Antibody Fv variants against a Eubacteriales cupin domain protein

The binder, an antibody Fv, covers a patch of strands and adjoining loops on a cupin domain protein from Eubacteriales, a surface that mixes hydrophobic and charged side chains. Every complex described here is a model, and every binding outcome is a prediction drawn from such models rather than a measurement.

Target: MYRRQEDIRVRNVEHLKDGDGTLTFYDWLLPEEAPGHGKVFSKLVIPKGCSIGYHEHDGEFETYYVLSGEALVNDNGKELILHPGDMHMCQSGAGHGVRNEKEEDLVMMIMILHELSEQDKGSNQE

Starting design: VH: QVQLLQSGAELVRPGSSVKISCKASGYTSRIDSTHWVKQRPGQGLEWIGQISPVFDYIHYNGNFRDKATLTADKSSSTAYMHLSSLTSEDSAVYFCARYNPRRLADIYWGQGTLVTVSA VL: DIQMTQSPASLSVSVGETVTITCRASENIGNDLIWYQQKQGKSPQLLVYAASNLGDGVPSRFSGSGSGTQYSLKINSLQSEDFGSYYCQHTHNQPMTFGAGTKLEIK

Predicted starting complex, target first:
Amino acid sequence: MYRRQEDIRVRNVEHLKDGDGTLTFYDWLLPEEAPGHGKVFSKLVIPKGCSIGYHEHDGEFETYYVLSGEALVNDNGKELILHPGDMHMCQSGAGHGVRNEKEEDLVMMIMILHELSEQDKGSNQE
Amino acid sequence: QVQLLQSGAELVRPGSSVKISCKASGYTSRIDSTHWVKQRPGQGLEWIGQISPVFDYIHYNGNFRDKATLTADKSSSTAYMHLSSLTSEDSAVYFCARYNPRRLADIYWGQGTLVTVSA
Amino acid sequence: DIQMTQSPASLSVSVGETVTITCRASENIGNDLIWYQQKQGKSPQLLVYAASNLGDGVPSRFSGSGSGTQYSLKINSLQSEDFGSYYCQHTHNQPMTFGAGTKLEIK
Repeated sequence: MYRRQEDIRVRNVEHLKDGDGTLTFYDWLLPEEAPGHGKVFSKLVIPKGCSIGYHEHDGEFETYYVLSGEALVNDNGKELILHPGDMHMCQSGAGHGVRNEKEEDLVMMIMILHELSEQDKGSNQE
Repeated sequence: QVQLLQSGAELVRPGSSVKISCKASGYTSRIDSTHWVKQRPGQGLEWIGQISPVFDYIHYNGNFRDKATLTADKSSSTAYMHLSSLTSEDSAVYFCARYNPRRLADIYWGQGTLVTVSA
Repeated sequence: DIQMTQSPASLSVSVGETVTITCRASENIGNDLIWYQQKQGKSPQLLVYAASNLGDGVPSRFSGSGSGTQYSLKINSLQSEDFGSYYCQHTHNQPMTFGAGTKLEIK
């Protein structure tokens, strides 16, 4: 399966997790195309002054990989700057947020994946 | 140059409360977080909690969850710590510290606020 | 919670000696470690950030090292102005706890 750029689903989301501004998601994979594995598989564009508000994950984890710009991240309370090529993961049971405090757009690849159930973990040991 | 000025010393009775201010002056970064630290006489440093205004994030050390309340005023670059139900165990110097995630060498401390709880 | 075990608790040494202070974290904190100096009646002052980087204006006789769970602050050729208390702090997650401190006294 493949998807050309013009067929990528585009979503504009305001105040995500009580954050600031409007974010643009380019969903290169839809949840139904990876059923049971995750719910977000996207390129995310965060303009100047926009953010994903601080939030927690349960039963899932989220990854960021920075493509361009600069990400200000709160990683379970530790605040840091990520540059292109850097990554961040928020584990289940933890919280995080991300903000763009620079003029250029922050562009990241993001995924939200489900944790395996205890039953699934047992079958994967084979 | 960033400077943190804390409110003055407090002499109070058990059961009362105090509100300590921590005002930043000079060139400050809007992405800084403010941390609060307790030091009893002749003793070490104890982390109370953190407030990060740009994330609307506050976290307390479990030992202080029912003792301290952190707030901030973004427009005046002032952070506050409210201490409630004071006892003699709360007699200490309280510091604010300001951390810059963009430049890790930029850690600034207030001068401390002495709180004395006396019957 | 991550616990910071700092040693020694106190140390009495002469000017010109070399001093090493250690902190052990109860779990891996990477390079999320800060060293402070605190003079009597004063606020803490930054010495080392990110485990090994000197703060601005800190004399080169100070150095930080370590990673994972083991960290050291070294003071070469001790000066009389170096007496006071020293603290490590981790900033890996909450609570961002301090070591118990090391009181450095000059003979």

Binder residues are marked HC (heavy chain) or LC (light chain), and unmarked residues belong to the target. Numbering is sequential along each chain. Each variant is compared with the parent, the best design up to that point.

The first variant is HC I31->A + HC Y57->F + HC P101->E + HC R102->Y. In the parent, HC I31 lies against L72 and E101, HC Y57 against Y54, N74 and G77, and HC P101 against L72 and E79. HC R102 forms a salt bridge with E70 and rests on I81, near the like-charged K102. Once these swaps are in the sequence, predicted affinity is much lower, and the parent stays. No reliable pose emerges, though less cover for L72 and a new acid beside E79 are plausible costs.

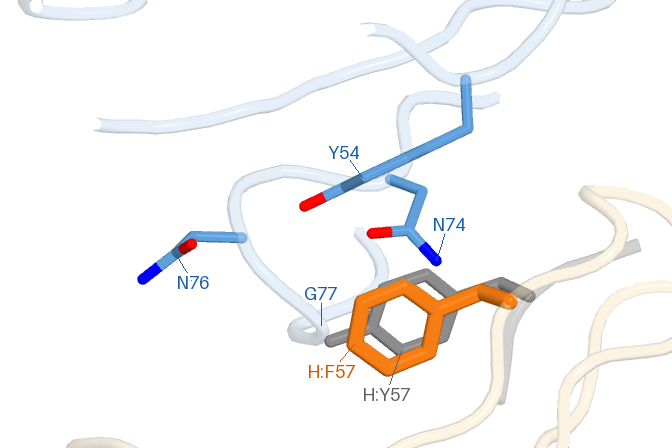
HC Y57->F near Y54, N74, N76 and G77, with the old side chain gray, the new one orange and target residues blue. Here and below, any dashes link polar atoms that lie close in one sampled model; the text goes by what most predictions agree on, which may be fewer bonds.

LC H92->Y + LC Q94->A changes CDR-L3, where the histidine only grazes K78 and the glutamine brushes N76 and G77. This variant is predicted to gain affinity and becomes the parent. LC Y92 makes only glancing contact with D75 and K78, while LC A94 forms a backbone-to-backbone hydrogen bond with N76. A smaller side chain may let the loops approach, although neither swap is tested alone.

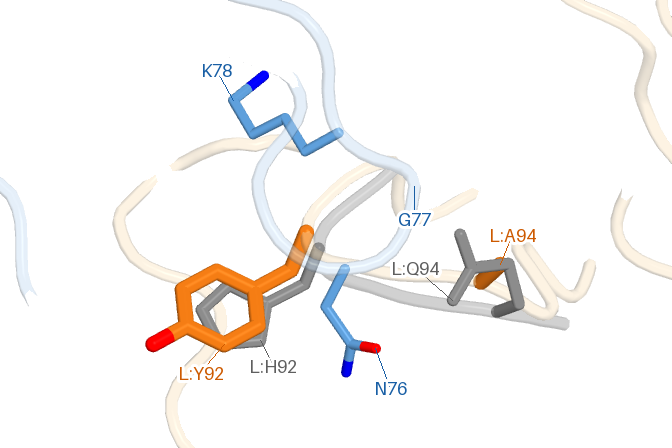
LC Q94->A and LC H92->Y beside N76, G77 and K78.

LC Y92->K + LC A94->L replaces that lightly touching tyrosine and the alanine bonded to N76. The binder bearing these swaps is modelled to engage the target more tightly, and both are carried forward. LC K92 hardly reaches K78, and LC L94 trades the N76 bond for packing on G77. HC P101 also reaches L80, and LC T91 gains a backbone hydrogen bond to K78. Glycine leaves backbone exposed for a leucine to cover, which may help seat the interface.

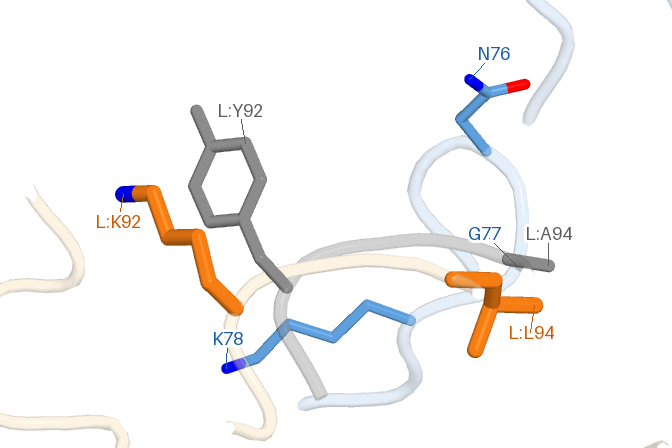
LC A94->L and LC Y92->K beside N76, G77 and K78.

In CDR-H3, HC N100->S + HC R102->Y replaces an asparagine with no lasting target contact and the arginine paired with E70. The pair likely disfavors complex formation and is dropped. HC S100 makes no contact either, and HC Y102 keeps only I81. HC S33 gains a hydrogen bond to E79, while HC V54 stops packing on R99. Leaving E70 without a partner may be the cost, but the serine could also alter the loop.

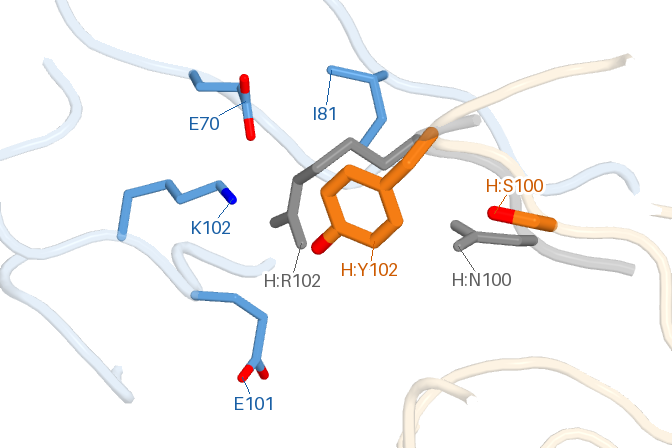
HC R102->Y and HC N100->S near E70, I81, E101 and K102.

HC R102->E + LC L94->A reverses the charge facing E70 and shortens the leucine covering G77. Once both are in the sequence, computed affinity is far lower, so the parent stands. HC E102 keeps I81 and forms a salt bridge with K102, but sits near the like-charged E70. LC A94 recovers its N76 bond, and HC Q50 and HC H59 replace HC Y57 on G77. Repulsion from E70 probably adds to the cost of undoing the leucine.

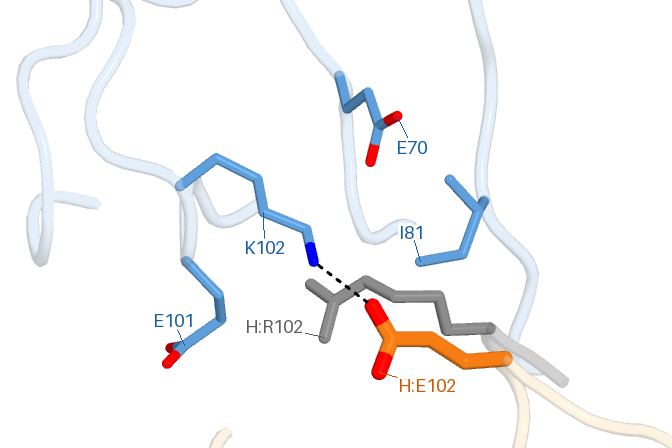
HC R102->E near E70, I81, E101 and K102.

HC F55->H + HC R102->Y alters the E70 partner along with a CDR-H2 phenylalanine that lies across L72, V73, N74, E79, G97, V98 and R99. The variant is expected to lose a great deal of affinity and is set aside. HC H55 retains only N74, HC Y102 lies against I81 and K102, and HC R30 loses its salt bridge to E101. A smaller, more polar ring seems a poor fit for the surface between these strands.

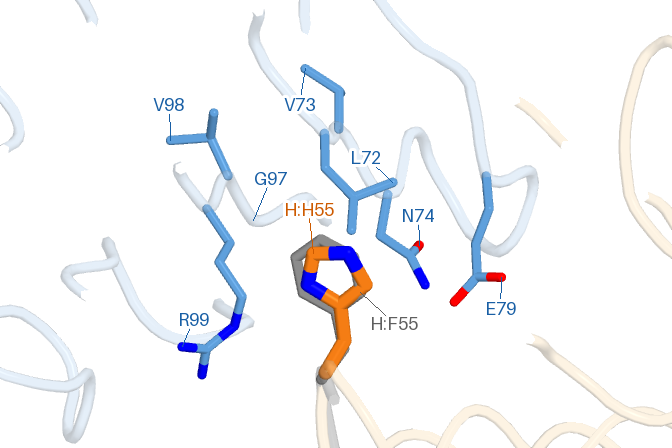
HC F55->H among L72, V73, N74, E79, G97, V98 and R99.

HC V54->D + HC R102->H changes the same arginine and a valine that both leans on R99 and hydrogen-bonds to it through its backbone. The binder bearing this pair is predicted to engage much less tightly than the parent, which remains. Its placement is uncertain. Histidine, short and mostly neutral, may serve E70 poorly, and the aspartate evidently offers no rescue despite the nearby R99.

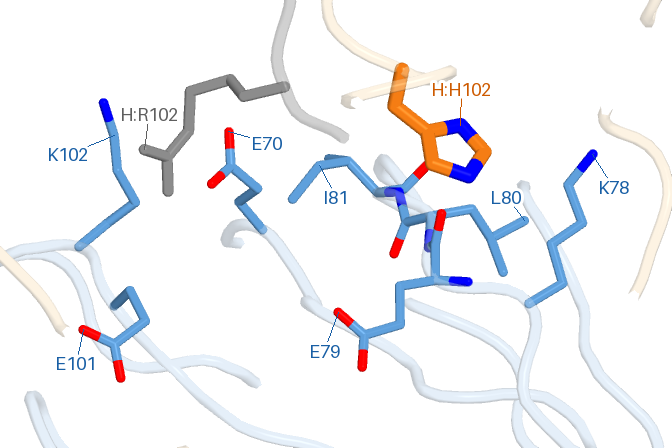
HC R102->H, laid onto the parent's pose, near E70, I81, E101 and K102.

HC V54->I + HC F55->W + HC P101->Q + LC L94->R replaces the valine on R99, the phenylalanine between the strands, the proline on L72, E79 and L80, and the leucine on G77. The combination likely disfavors binding and is not kept. HC I54 loses the backbone bond to R99. HC W55 preserves most of the ring's packing and hydrogen-bonds to E79, which exchanges HC S52 for HC S33 as a partner. LC R94 reaches the G77 backbone and K78, but HC Q101 touches only E79. The new polar contacts may not repay the lost hydrophobic ones.

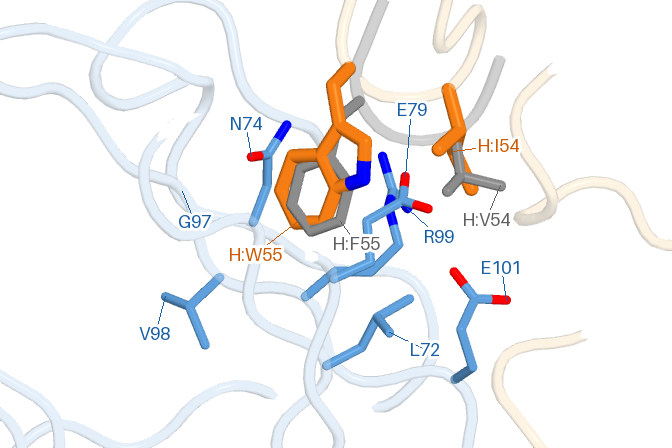
HC F55->W and HC V54->I near L72, N74, E79, V98 and R99.

HC S33->T + HC S52->G + HC F55->I + HC P101->R changes residues around E79: HC S33 skims it, HC S52 hydrogen-bonds to it, and the phenylalanine and proline press against it. Once these are in place, predicted affinity is much lower, and the parent is retained. The model finds no convincing arrangement. Losing a hydroxyl, a flat ring and a compact proline together may dismantle the fit around E79.

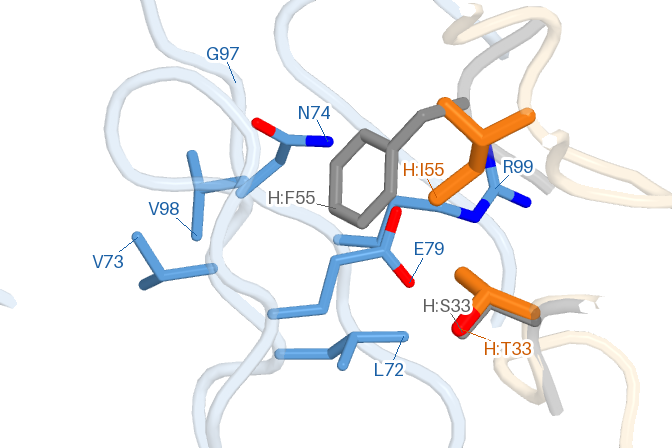
HC F55->I and HC S33->T, laid onto the parent's pose, near L72, N74, E79 and R99.

HC I31->V + HC F55->K shortens the isoleucine on L72 and E101 and replaces the ring spanning L72 to R99. This variant is computed to lose affinity heavily and is discarded. With no dependable pose, the reason is conjecture, but lysine would bring a positive charge onto hydrophobic surface beside R99.

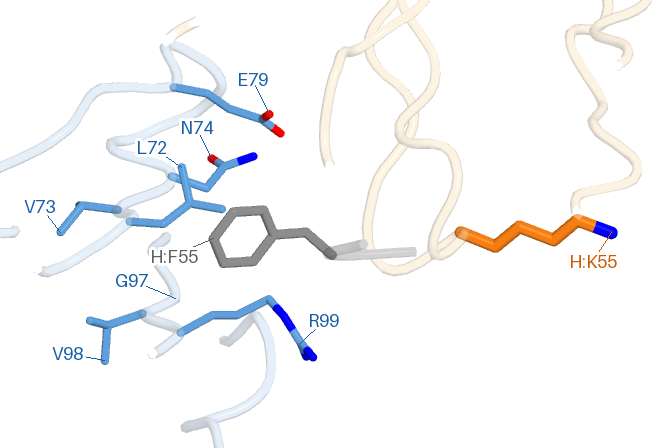
HC F55->K, laid onto the parent's pose, among L72, V73, E79, V98 and R99.

HC R30->T + HC Y57->F + HC R102->K + LC T91->D changes the arginines paired with E101 and E70, the tyrosine on Y54 and G77, and the threonine whose backbone bonds to K78. The resulting binder is expected to engage far less tightly, leaving the parent in place. It has no well-defined pose. Threonine cannot keep the E101 salt bridge, but the blame cannot be assigned to one swap.

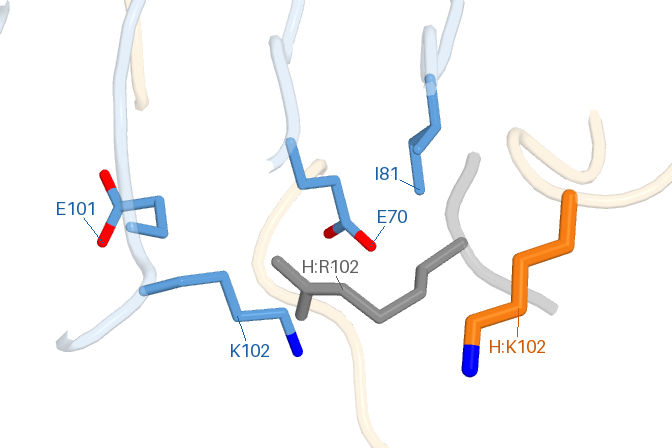
HC R102->K near E70, I81, E101 and K102.

HC R102->Y + HC L104->M + HC D106->L + LC K92->Y replaces the E70 partner, two CDR-H3 residues without steady target contact, and a lysine that grazes K78. The set likely favors complex formation and becomes the parent. HC Y102 now hydrogen-bonds to both E70 and K102 while resting on I81, and HC M104 reaches K78 and L80. HC Y99 gains packing and a hydrogen bond to the E79 backbone, while HC V54 stops packing on R99. HC L106 stays off the target, and LC Y92 only brushes K78. A hydroxyl can serve both opposite charges, but the same tyrosine made neither bond earlier, so its value probably depends on the surrounding loop.

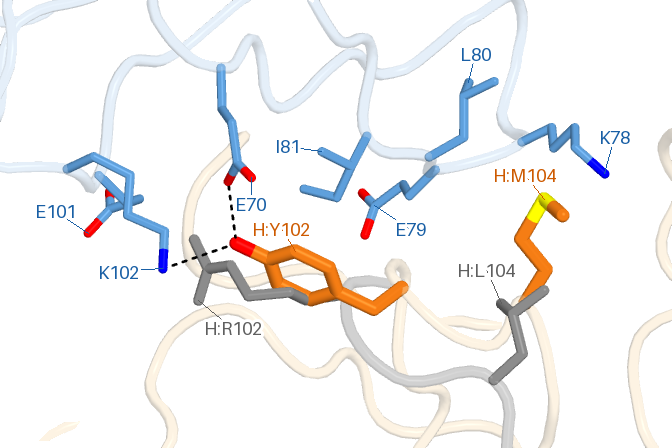
HC R102->Y and HC L104->M near E70, K78, L80, I81 and K102.

HC F55->H + LC D32->G changes the broadly packed phenylalanine and the CDR-L1 aspartate that forms a salt bridge with K78. Once both are introduced, modelled affinity is far lower, and the parent holds. No trustworthy pose results. Histidine covered little here before, and glycine cannot pair with K78, so both may contribute.

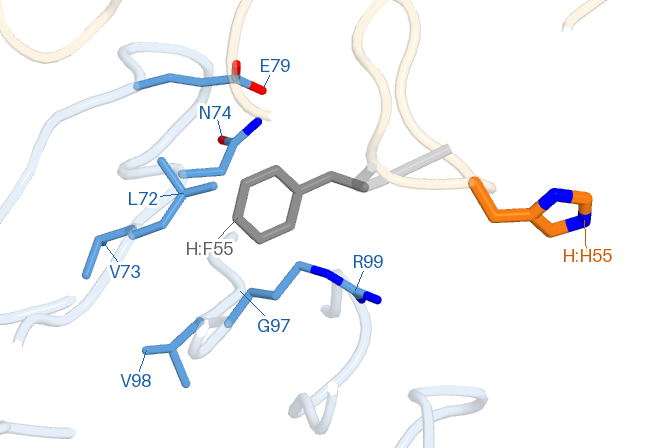
HC F55->H, laid onto the parent's pose, among L72, N74, E79, V98 and R99.

HC P101->L + LC T91->W replaces the proline, now touching L72, E79, L80 and I81, and the threonine with its backbone bond to K78. The variant is predicted to lose much affinity and is not adopted. HC L101 keeps only L72 and E79, while LC W91 retains the bond and adds packing on K78. Gains elsewhere on E79 and R99 mean contacts explain the drop only partly; proline's rigidity may help shape CDR-H3.

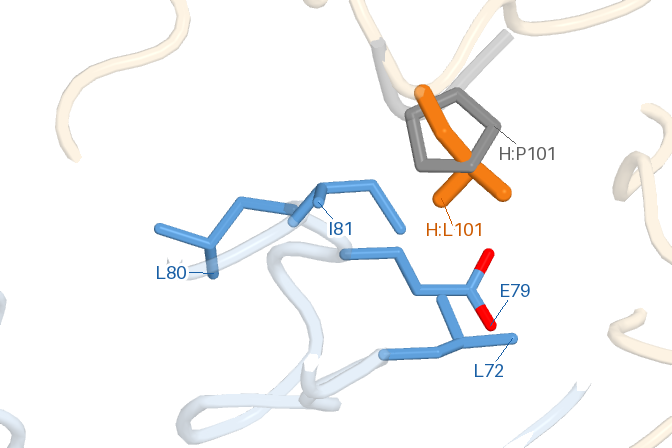
HC P101->L near L72, E79, L80 and I81.

HC F55->E + HC Y99->L removes the ring between the strands and the tyrosine that lies on E79 and bonds to its backbone. The binder bearing these swaps is computed to engage much more weakly, so the parent continues. The pose is unresolved. Glutamate would put like charge beside E79, and leucine lacks the tyrosine's hydroxyl.

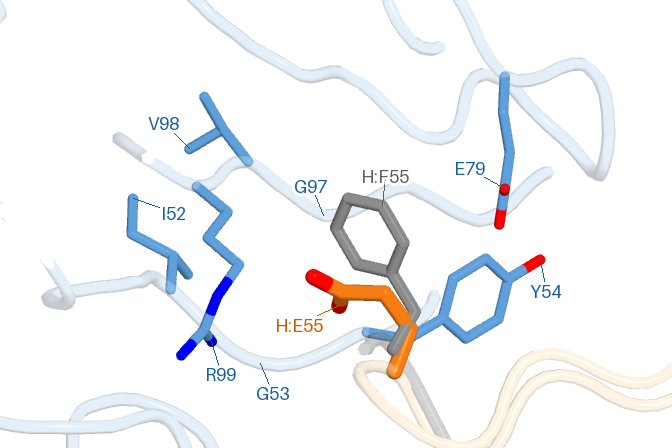
HC F55->E, laid onto the parent's pose, near Y54, E79, G97, V98 and R99.

HC R103->L + LC G55->A changes residues in CDR-H3 and CDR-L2 that have no persistent target contact. The pair likely leaves complex formation about unaffected, and the parent is kept. Neither new residue engages the target, which fits the result.

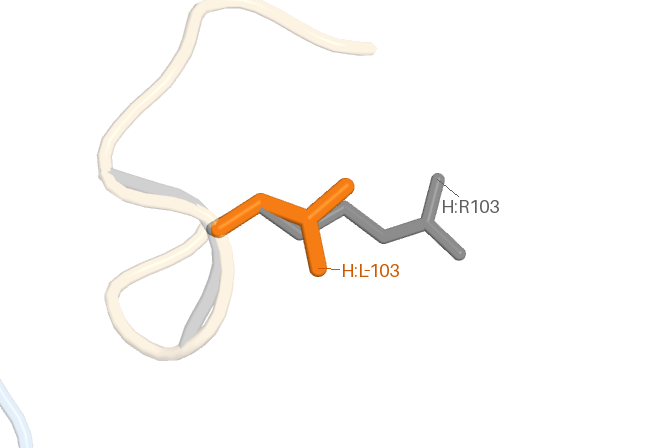
HC R103->L, with no target residue close enough to be drawn.

The best design overall differs from the start by HC R102->Y + HC L104->M + HC D106->L + LC H92->Y + LC Q94->L. It is predicted to bind far better than the start, with a confidently modelled interface.

Final design: VH: QVQLLQSGAELVRPGSSVKISCKASGYTSRIDSTHWVKQRPGQGLEWIGQISPVFDYIHYNGNFRDKATLTADKSSSTAYMHLSSLTSEDSAVYFCARYNPYRMALIYWGQGTLVTVSA VL: DIQMTQSPASLSVSVGETVTITCRASENIGNDLIWYQQKQGKSPQLLVYAASNLGDGVPSRFSGSGSGTQYSLKINSLQSEDFGSYYCQHTYNLPMTFGAGTKLEIK

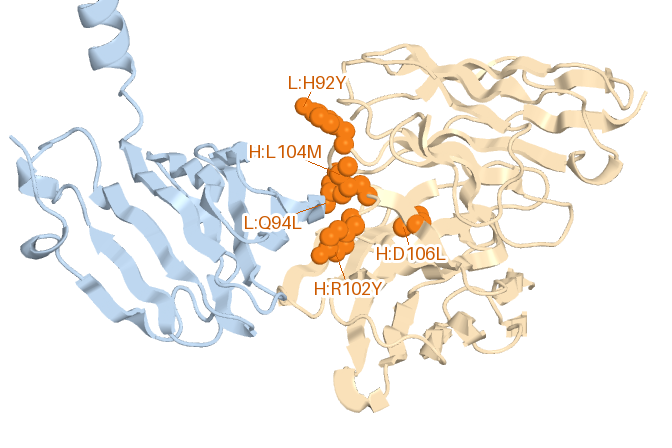
The whole final complex, with the target pale blue, the binder pale orange and side chains that differ from the start as orange spheres.

The predictions favor hydrophobic cover on the target's strands: phenylalanine at HC 55 across L72 and V98, isoleucine at HC 31, proline at HC 101 against L72, L80 and I81, and methionine at HC 104 on K78 and L80. Along the N76 to G77 loop, they favor leucine at LC 94 beside tyrosine at HC 57. The favored design also gives the polar groups partners: HC R30 for E101, LC D32 and the LC T91 backbone for K78, HC S52 and HC Y99 for E79, and HC Q50 for the G77 backbone. HC 102 appears to need a side chain that satisfies E70 while covering I81, either arginine or, with the remodelled CDR-H3, tyrosine.

The predictions argue against small or charged residues at HC 55, replacing HC P101, an acid facing E70, and removing the partners of K78 or E101. Every variant changes several residues, so these preferences are inferred from combinations.